# Reshaping an antibody interface on a DUF493 protein

The surface covered by this antibody runs from a helix near the target's N terminus, across several beta strands and their loops, to a hydrophobic C-terminal tail. The target is a DUF493 domain-containing protein from Bacteroidota, and the binder is an Fv, a pair of heavy and light variable domains.

Target sequence: MQKENKDPYSNLKTRLAETNDWPSQYLYKFIYLSNPSNIEKLKDIFKPTDAKFNIKNSKNNKYTSVSVRITAKNPDLVIRYYKKVNEQIENVILL

Starting design: VH: EVTLKESGPALVKPTQTLTLTCTFSGFSDSIDEMALGWIRQPPGKALEWLANILRFGLVYYNPSLKNRLTISKDTSKNQVVLTMTNMDPVDTATYYCARIEEPWLDVWGQGTMVTVSS VL: DIQMTQSPSSLSASVGDRVTITCLASEDTLARLAWYQQKPGKAPKLLIYAADDLQSGVPSRFSGSGSGTDYTLTISSLQPEDFATYYCQQILSYPRTFGGGTKVEIK

Here is the predicted structure of the unmutated complex.
């Protein structure tokens, strides 16, 4: 049965489960409006993890691009952090 | 140098399902690291966004197409596949795939023309 | 959904002319806007990203400006290879949306 409201995470969960042994390294990439509170929120979200951040600002300092590398124990953990970021950082672009 | 190429049928009958593939080459990373979008353009009309598949398979669809779209990655073939059900003559268009790079469409395929007619 | 209204839909110009094309968004796009050039029978090509950043390899006669809901693409001195259709696209939110296009023709 084809779903009406496609969950953006369902395909990701299946793909991660099929192609990786777990635990595994996972690299997030986020883009958001440059704002000191956004990097603080992002750091707070990932505080329970072994996150390593790489932060780059756009030419005009309008946008911040952040890579976050973690050791994730399973695909559900990866998805949980995507959801936390999307909920707490306004207008974030997930890459 | 990353390159993209769309392939699929040039002619589809109404009600049939269209399957398009985007084949990519010239990159060193895993296909799971590549993000792509699908865009179409009816003859003489504007571009219309269809779907994005992001790194590792996060997916977004144009809601105006009412769940007619499915997009997936096929790692074994270095391909992204778009399926569109219940084709209608108004879906006649050139279909493009394009690479999403932070988050702009920076590399486009040449496009493939799909005509929907009896 | 953010709707993009492009104007004019077409224009005629001569080589050497200064050309401006506008893109009006129904909501603030926070400069998450791109401009594309499309020549007949060809795929679109990215010109400007983030409203005013020039893509690598694009001639400096192209520039983007604007903020909020109002954005402009300018060609400072039109060249023969610039006769094409131009599209804006917002990427602030899903669904992604394009403007209706502006066709630039030889006068």
């Amino acid at each position: 049965m084809q779903k009406e409201n496609k969950d953006p995470y369902s395909n990701l969960k299946t793909r991660l489960a099929e192609t990786n042994d777990w635990p595994s390294q996972y690299l997030y990439k986020f883009i958001y409006l440059s704002n000191p509170s956004n990097i603080e929120k992002l750091k707070d979200i990932f505080k329970p993890t072994d996150a390593k951040f790489n932060i780059k600002n756009s030419k005009n300092n309008k946008y911040t691009s952040v890579s976050v590398r973690i050791t994730a124990k399973n695909p559900d953990l990866v998805i949980r952090y995507y959801k936390k970021v999307n909920e707490q950082i306004e207008n974030v672009i997930l890459l | 140098e990353v390159t993209l190429k769309e392939s699929g049928p040039a002619l589809v009958k109404p009600t049939q399902t269209l399957t398009l593939t985007c084949t990519f080459s010239g990159f060193s990373d895993s296909i799971d690291e590549m993000a792509l979008g699908w865009i179409r353009q009816p003859p003489g009309k504007a571009l219309e966004w269809l779907a994005n598949i992001l790194r590792f398979g996060l997916v977004y669809y144009n809601p105006s197409l009412k769940n007619r779209l499915t997009i997936s990655k096929d790692t074994s073939k270095n391909q992204v596949v778009l399926t569109m059900t219940n084709m209608d003559p108004v879906d006649t268009a050139t279909y493009y795939c394009a690479r999403i790079e932070e988050p702009w469409l920076d590399v486009w395929g040449q496009g493939t023309m799909v005509t929907v007619s009896s | 959904d953010i709707q993009m209204t492009q104007s004019p839909s077409s224009l005629s110009a001569s080589v050497g002319d200064r050309v401006t094309i506008t893109c009006l968004a129904s909501e603030d796009t926070l400069a998450r806007l791109a401009w594309y050039q499309q020549k007949p029978g060809k795929a679109p090509k990215l010109l400007i990203y983030a409203a005013d950043d020039l893509q690598s390899g694009v001639p400096s006669r192209f520039s983007g400006s604007g903020s909020g809901t109002d954005y402009t693409l300018t060609i400072s001195s039109l060249q023969p290879e610039d006769f094409a259709t131009y599209y804006c696209q917002q990427i602030l939110s899903y669904p992604r949306t394009f403007g209706g296009g502006t066709k630039v023709e030889i006068k």

At the start, heavy CDR-H2 lies along the target's N-terminal region, CDR-H3 meets the tail, and the light chain covers the area around target Y63. Numbering is sequential within each chain and follows no antibody scheme. All structures here are predicted, and every effect on binding is judged from the modelled interface rather than measured. Each round makes substitutions in the template, the best design so far.

## Round 1: Heavy 56 and 61

The heavy chain takes F to D at position 56 and Y to N at position 61. In the template, these CDR-H2 rings rest against target Y26 and K6, respectively. The variant ranks far lower and is dropped. It cannot be placed reliably on the target. Trading two aromatic rings for short polar groups probably removes useful packing, though the two effects cannot be separated.

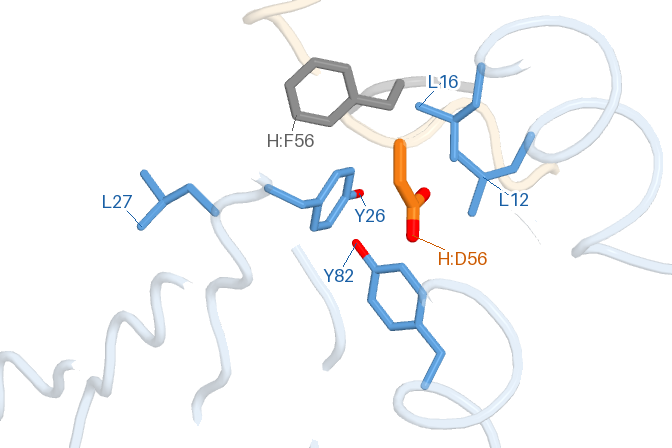
Heavy F to D at position 56 is overlaid on the template's pose near target L12, L16 and Y26, with the old side chain gray, the new one orange and target residues blue. The close-ups each come from a single predicted structure, whose polar contacts are dashed; the text counts only contacts that most of the models share.

## Round 2: Heavy 102 and light 49

This round pairs E to R at heavy position 102 with Y to F at light position 49. The glutamate, in CDR-H3, lies against target L95, while the framework tyrosine grazes target K59. The result is a far poorer predicted binder, and the template stands. With no dependable pose, the cause is uncertain: the charge reversal, the longer side chain or the missing hydroxyl could each contribute.

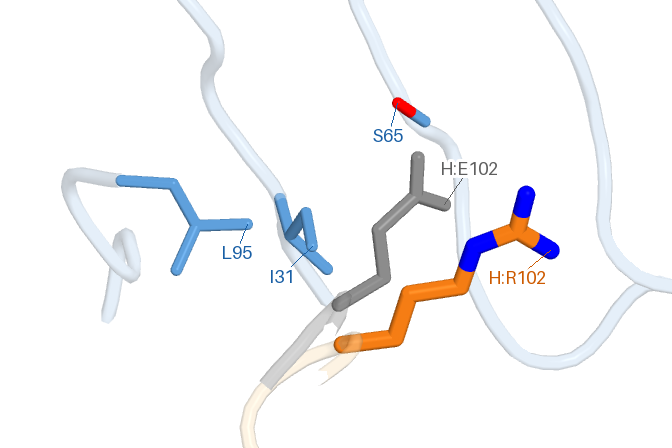
Heavy E to R at position 102 is shown with target I31, S65 and L95.

## Round 3: Heavy 36

The substitution is L to I at heavy position 36, a CDR-H1 site with no lasting target contact. The variant ranks about level with the template and is not adopted. Isoleucine also makes no lasting contact, which may explain the tolerance. A hydrogen bond from heavy T75 to target R15 disappears at little apparent cost.

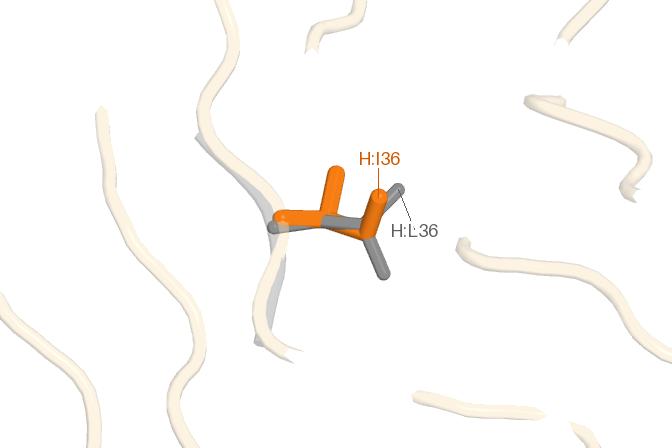
Heavy L to I at position 36 is shown, with no target residue near enough to draw.

## Round 4: Heavy 55 and light 92

Here R to N at heavy position 55 accompanies L to Y at light position 92. The arginine hydrogen-bonds to the backbone of target L27 and lies against target L95 and the like-charged K29. The leucine, in CDR-L3, touches target N91.

The pair scores below the template and is set aside. No trustworthy pose emerges. Arginine's reach may be worth more than its charge repulsion costs, or tyrosine may be too bulky for its site.

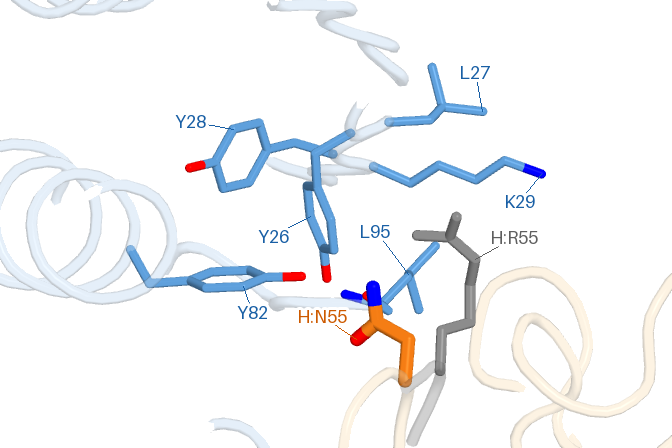
Heavy R to N at position 55 is overlaid on the template's pose near target L27, K29 and L95.

## Round 5: Heavy 59 and light 32

The substitutions are V to A at heavy position 59 and R to F at light position 32. The valine shares a backbone-to-backbone hydrogen bond with target P8 and touches target N11. The arginine, in CDR-L1, contacts target Y63 and I93, and its backbone hydrogen-bonds to that tyrosine.

The variant is predicted to bind far more tightly and becomes the template. Heavy A59 keeps the bond to target P8 but leaves N11, which also loses its bond to heavy G57. Light F32 gives up the backbone bond and settles among target Y32, Y63 and I93. This aromatic and aliphatic patch plausibly suits a ring better than a charge, although either substitution could supply the gain.

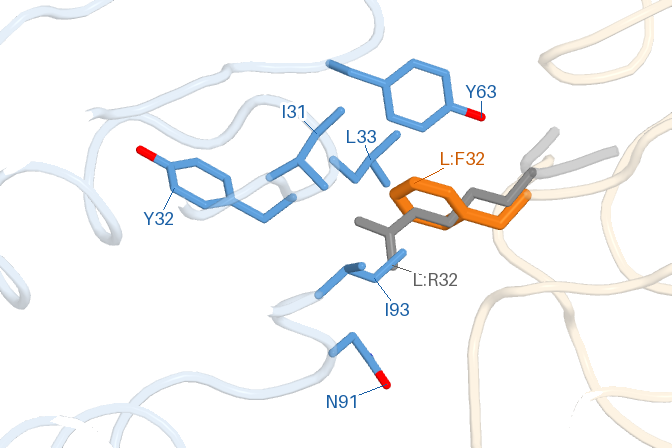
Light R to F at position 32 is shown among target I31, Y32, Y63 and I93.

## Round 6: Light 49 and 91

The light chain receives Y to W at position 49 and I to Y at position 91. In this template, the tyrosine has no persistent target contact and the isoleucine only brushes target I93. The design ranks lower and is not kept. Light W49 and heavy W104 both gain contact with target Y63, while light Y91 still only brushes target I93. The added contacts do not explain the decline.

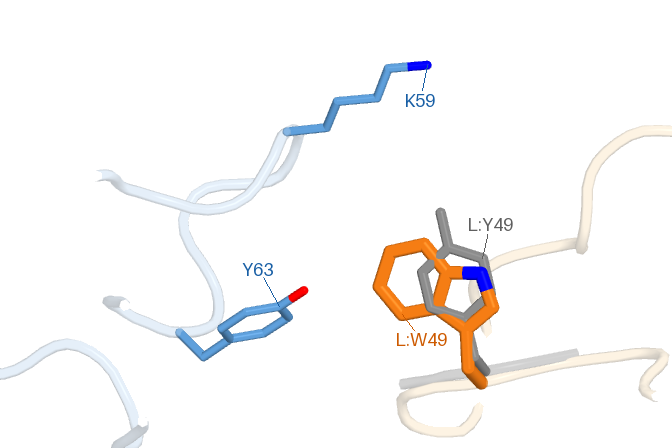
Light Y to W at position 49 is shown beside target K59 and Y63.

## Round 7: Heavy 58

Next comes L to F at heavy position 58, where leucine nestles among target P8, Y9, Y82 and L94. The variant scores far below the template and is discarded. Phenylalanine keeps target Y9 and L94 and reaches L12, but leaves P8 and Y82. Heavy A59 loses its backbone bond to target P8, and heavy Y61 and L69 both let go of target K6. The larger ring seems to lever CDR-H2 away from the target's N-terminal segment.

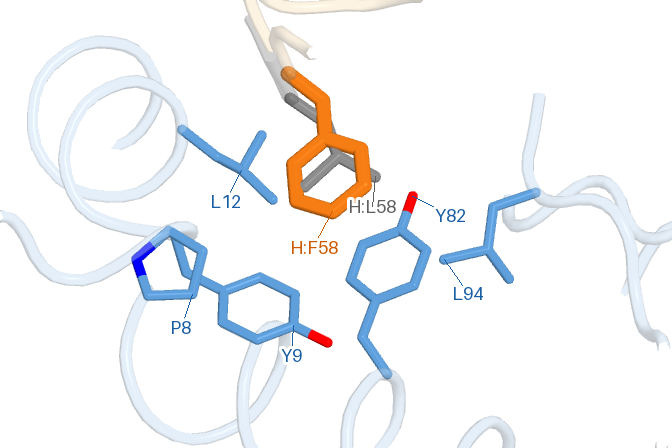
Heavy L to F at position 58 is shown with target P8, Y9, L12, Y82 and L94.

## Round 8: Light 29 and 93

Two light-chain loops change, with T to I at position 29 and S to K at position 93. Neither original residue touches the target consistently. The variant is a better predicted binder, so both substitutions enter the template. Light I29 stays off the target, light K93 just reaches target N91, and a salt bridge between light D53 and target K62 is lost. These contacts offer little explanation; an effect on loop shape is possible.

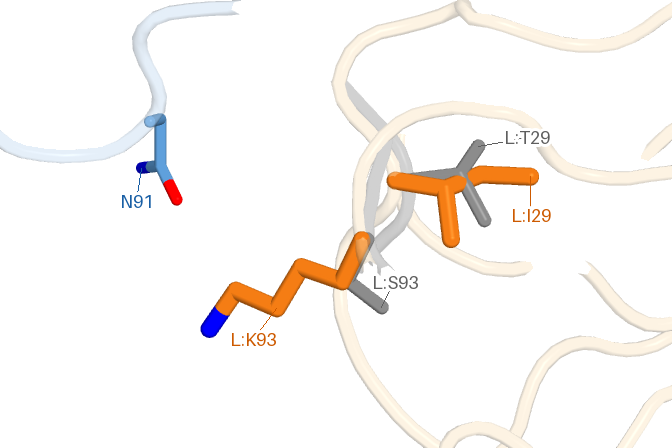
Light S to K at position 93 and T to I at position 29 are shown with target N91.

## Round 9: Heavy 59

The substitution is A to P at heavy position 59, whose backbone bonds to that of target P8. Predicted binding is weaker, and alanine stays. Proline touches target P8 and N11, but it has no amide hydrogen to donate, and the bond disappears. Heavy I71 also loses its backbone bond to target N11. Heavy L58 leaves target Y82 and L94, while heavy L54 picks up the latter. Disrupted backbone bonding is a likely cause.

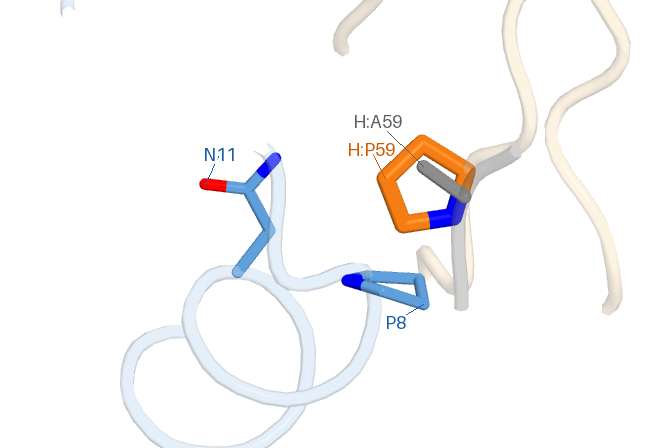
Heavy A to P at position 59 is shown next to target P8 and N11.

## Round 10: Heavy 59 and light 96

This round combines A to Y at heavy position 59 with R to I at light position 96. The alanine holds the backbone bond to target P8, and the arginine skims target I93. The combination ranks far lower, leaving the template unchanged.

Heavy Y59 lies against target N11 without the P8 bond, and light I96 has no regular target contact. Hydrogen bonds from heavy I71 to target N11 and heavy T75 to target R15 also vanish. Tyrosine may crowd a close backbone approach, but the light substitution could share the blame.

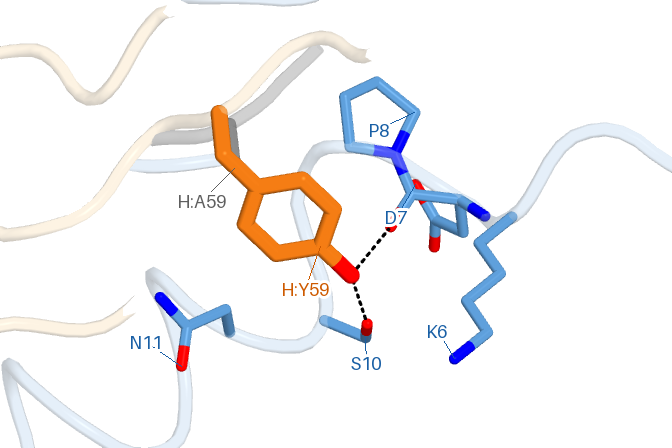
Heavy A to Y at position 59 is shown with target K6, P8 and N11.

## Round 11: Heavy 56 and light 30

The substitutions are F to Y at heavy position 56 and L to T at light position 30. The phenylalanine contacts target L16 and Y26, and the leucine contacts target L33 and N91. The variant is a poorer predicted binder and is set aside. Heavy Y56 retains only target Y26. Light T30 keeps target L33, loses N91 and bonds through its backbone to Y63. Both substitutions add polarity, so reduced hydrophobic packing at either site may be responsible.

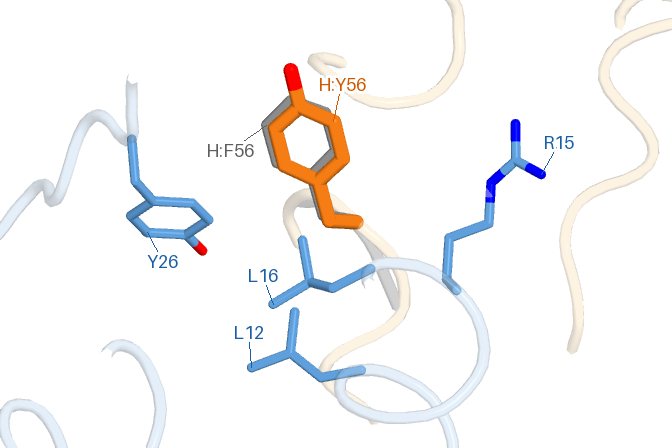
Heavy F to Y at position 56 is shown among target L12, R15, L16 and Y26.

## Round 12: Heavy 54

The change is L to I at heavy position 54, which rests on target L95. The design scores below the template, so leucine remains. Isoleucine touches both target L94 and L95, and lost contact therefore cannot account for the result. Branching closer to the backbone may fit CDR-H2 less well.

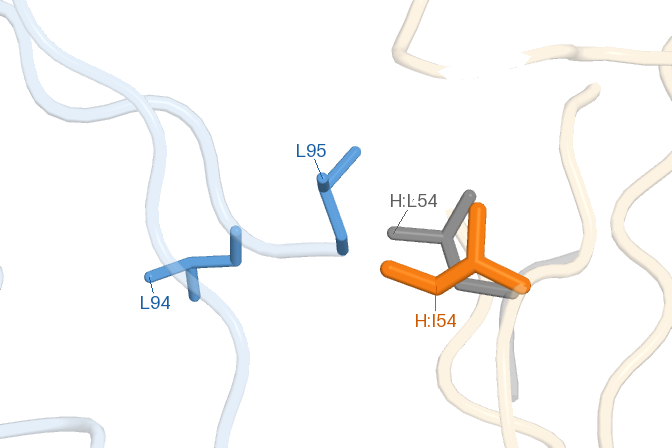
Heavy L to I at position 54 is shown beside target L94 and L95.

## Round 13: Heavy 35

In CDR-H1, A to L at heavy position 35 enlarges a residue with no sustained target contact. The variant ranks higher and becomes the template. Leucine only grazes target L95, but heavy F56 gains contact with target L12 and R15. Meanwhile, heavy L58 leaves target Y82, and heavy T75 loses its bond to target R15. The benefit may be indirect, with leucine filling space and adjusting how the neighbouring loop sits.

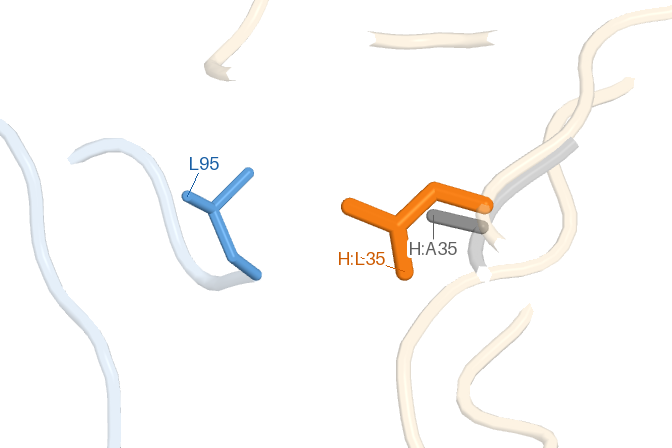
Heavy A to L at position 35 is shown near target L95.

## Round 14: Heavy 56 and light 32

Here F to D at heavy position 56 joins F to V at light position 32. The heavy ring contacts target L12, R15 and Y26, and the light ring contacts target I31, Y32, Y63 and I93. The variant is predicted to bind far more weakly and is dropped. Heavy D56 touches target L16 and hydrogen-bonds to Y26, while light V32 reaches only target I93. The new bond probably cannot repay the aromatic packing lost across the two sites.

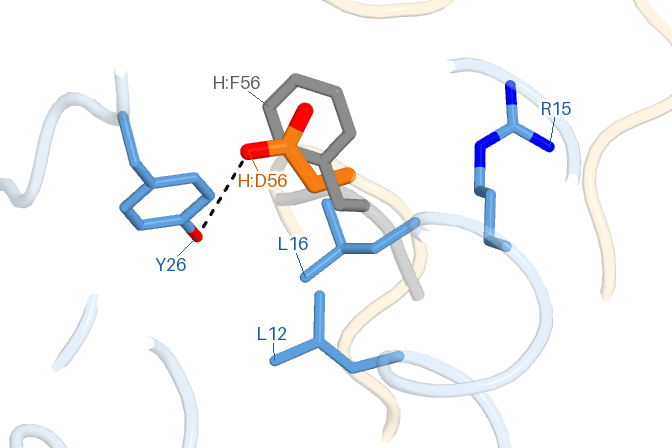
Heavy F to D at position 56 is shown with target L12, R15, L16 and Y26.

## Round 15: Heavy 59 and light 93

Two starting residues return through A to V at heavy position 59 and K to S at light position 93. The alanine bonds to the backbone of target P8, and the lysine lightly touches target N91. The variant ranks far lower, and the template stands.

Light S93 makes no stable contact. Heavy V59 preserves the bond to target P8 and again touches N11, but heavy I71 loses its bond to that asparagine, and heavy F56 leaves target L12 and R15. As with proline and tyrosine, a larger side chain may crowd target N11, though the loss of lysine could also matter.

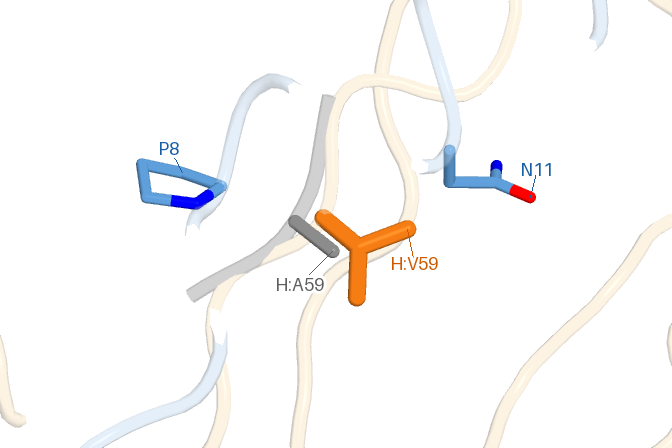
Heavy A to V at position 59 is shown beside target P8 and N11.

## The resulting design

The best design is the template from round 13, which ranks far above the start and has a confidently predicted interface. Its heavy chain carries A to L at position 35 and V to A at position 59. Its light chain carries T to I at position 29, R to F at position 32 and S to K at position 93.

Final design: VH: EVTLKESGPALVKPTQTLTLTCTFSGFSDSIDEMLLGWIRQPPGKALEWLANILRFGLAYYNPSLKNRLTISKDTSKNQVVLTMTNMDPVDTATYYCARIEEPWLDVWGQGTMVTVSS VL: DIQMTQSPSSLSASVGDRVTITCLASEDILAFLAWYQQKPGKAPKLLIYAADDLQSGVPSRFSGSGSGTDYTLTISSLQPEDFATYYCQQILKYPRTFGGGTKVEIK

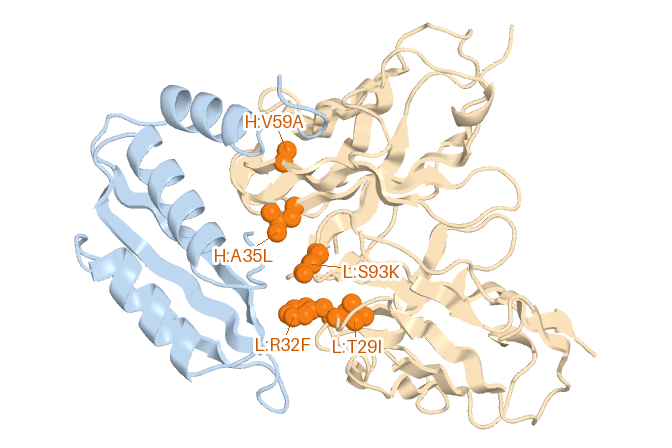
The final complex is shown with the target pale blue, the binder pale orange and side chains that differ from the start as orange spheres.

## What this target wants from a binder

Along the target's N-terminal region, the predictions favor a close backbone fit, with heavy 59, 69 and 71 hydrogen-bonding to target P8, K6 and N11, respectively. That fit goes with a small alanine at heavy 59 and leucine at heavy 58. They also favor phenylalanine at heavy 56, against target L12, R15 and Y26, and at light 32, against target I31, Y32, Y63 and I93, although neither position is tested alone.

Near target L95, leucine is preferred at heavy 35 and 54. Light I29 and K93 are favored as a pair despite little contact. The best model also retains heavy R55 at the backbone of target L27, heavy P103 against target I31 and I93, and salt bridges from heavy D32 to target R15 and light D52 to target K62.

The predictions argue against extra bulk at heavy 58 or 59, proline at heavy 59, isoleucine at heavy 54, and smaller or more polar replacements for the two phenylalanines. Added contact alone does not ensure tighter predicted binding.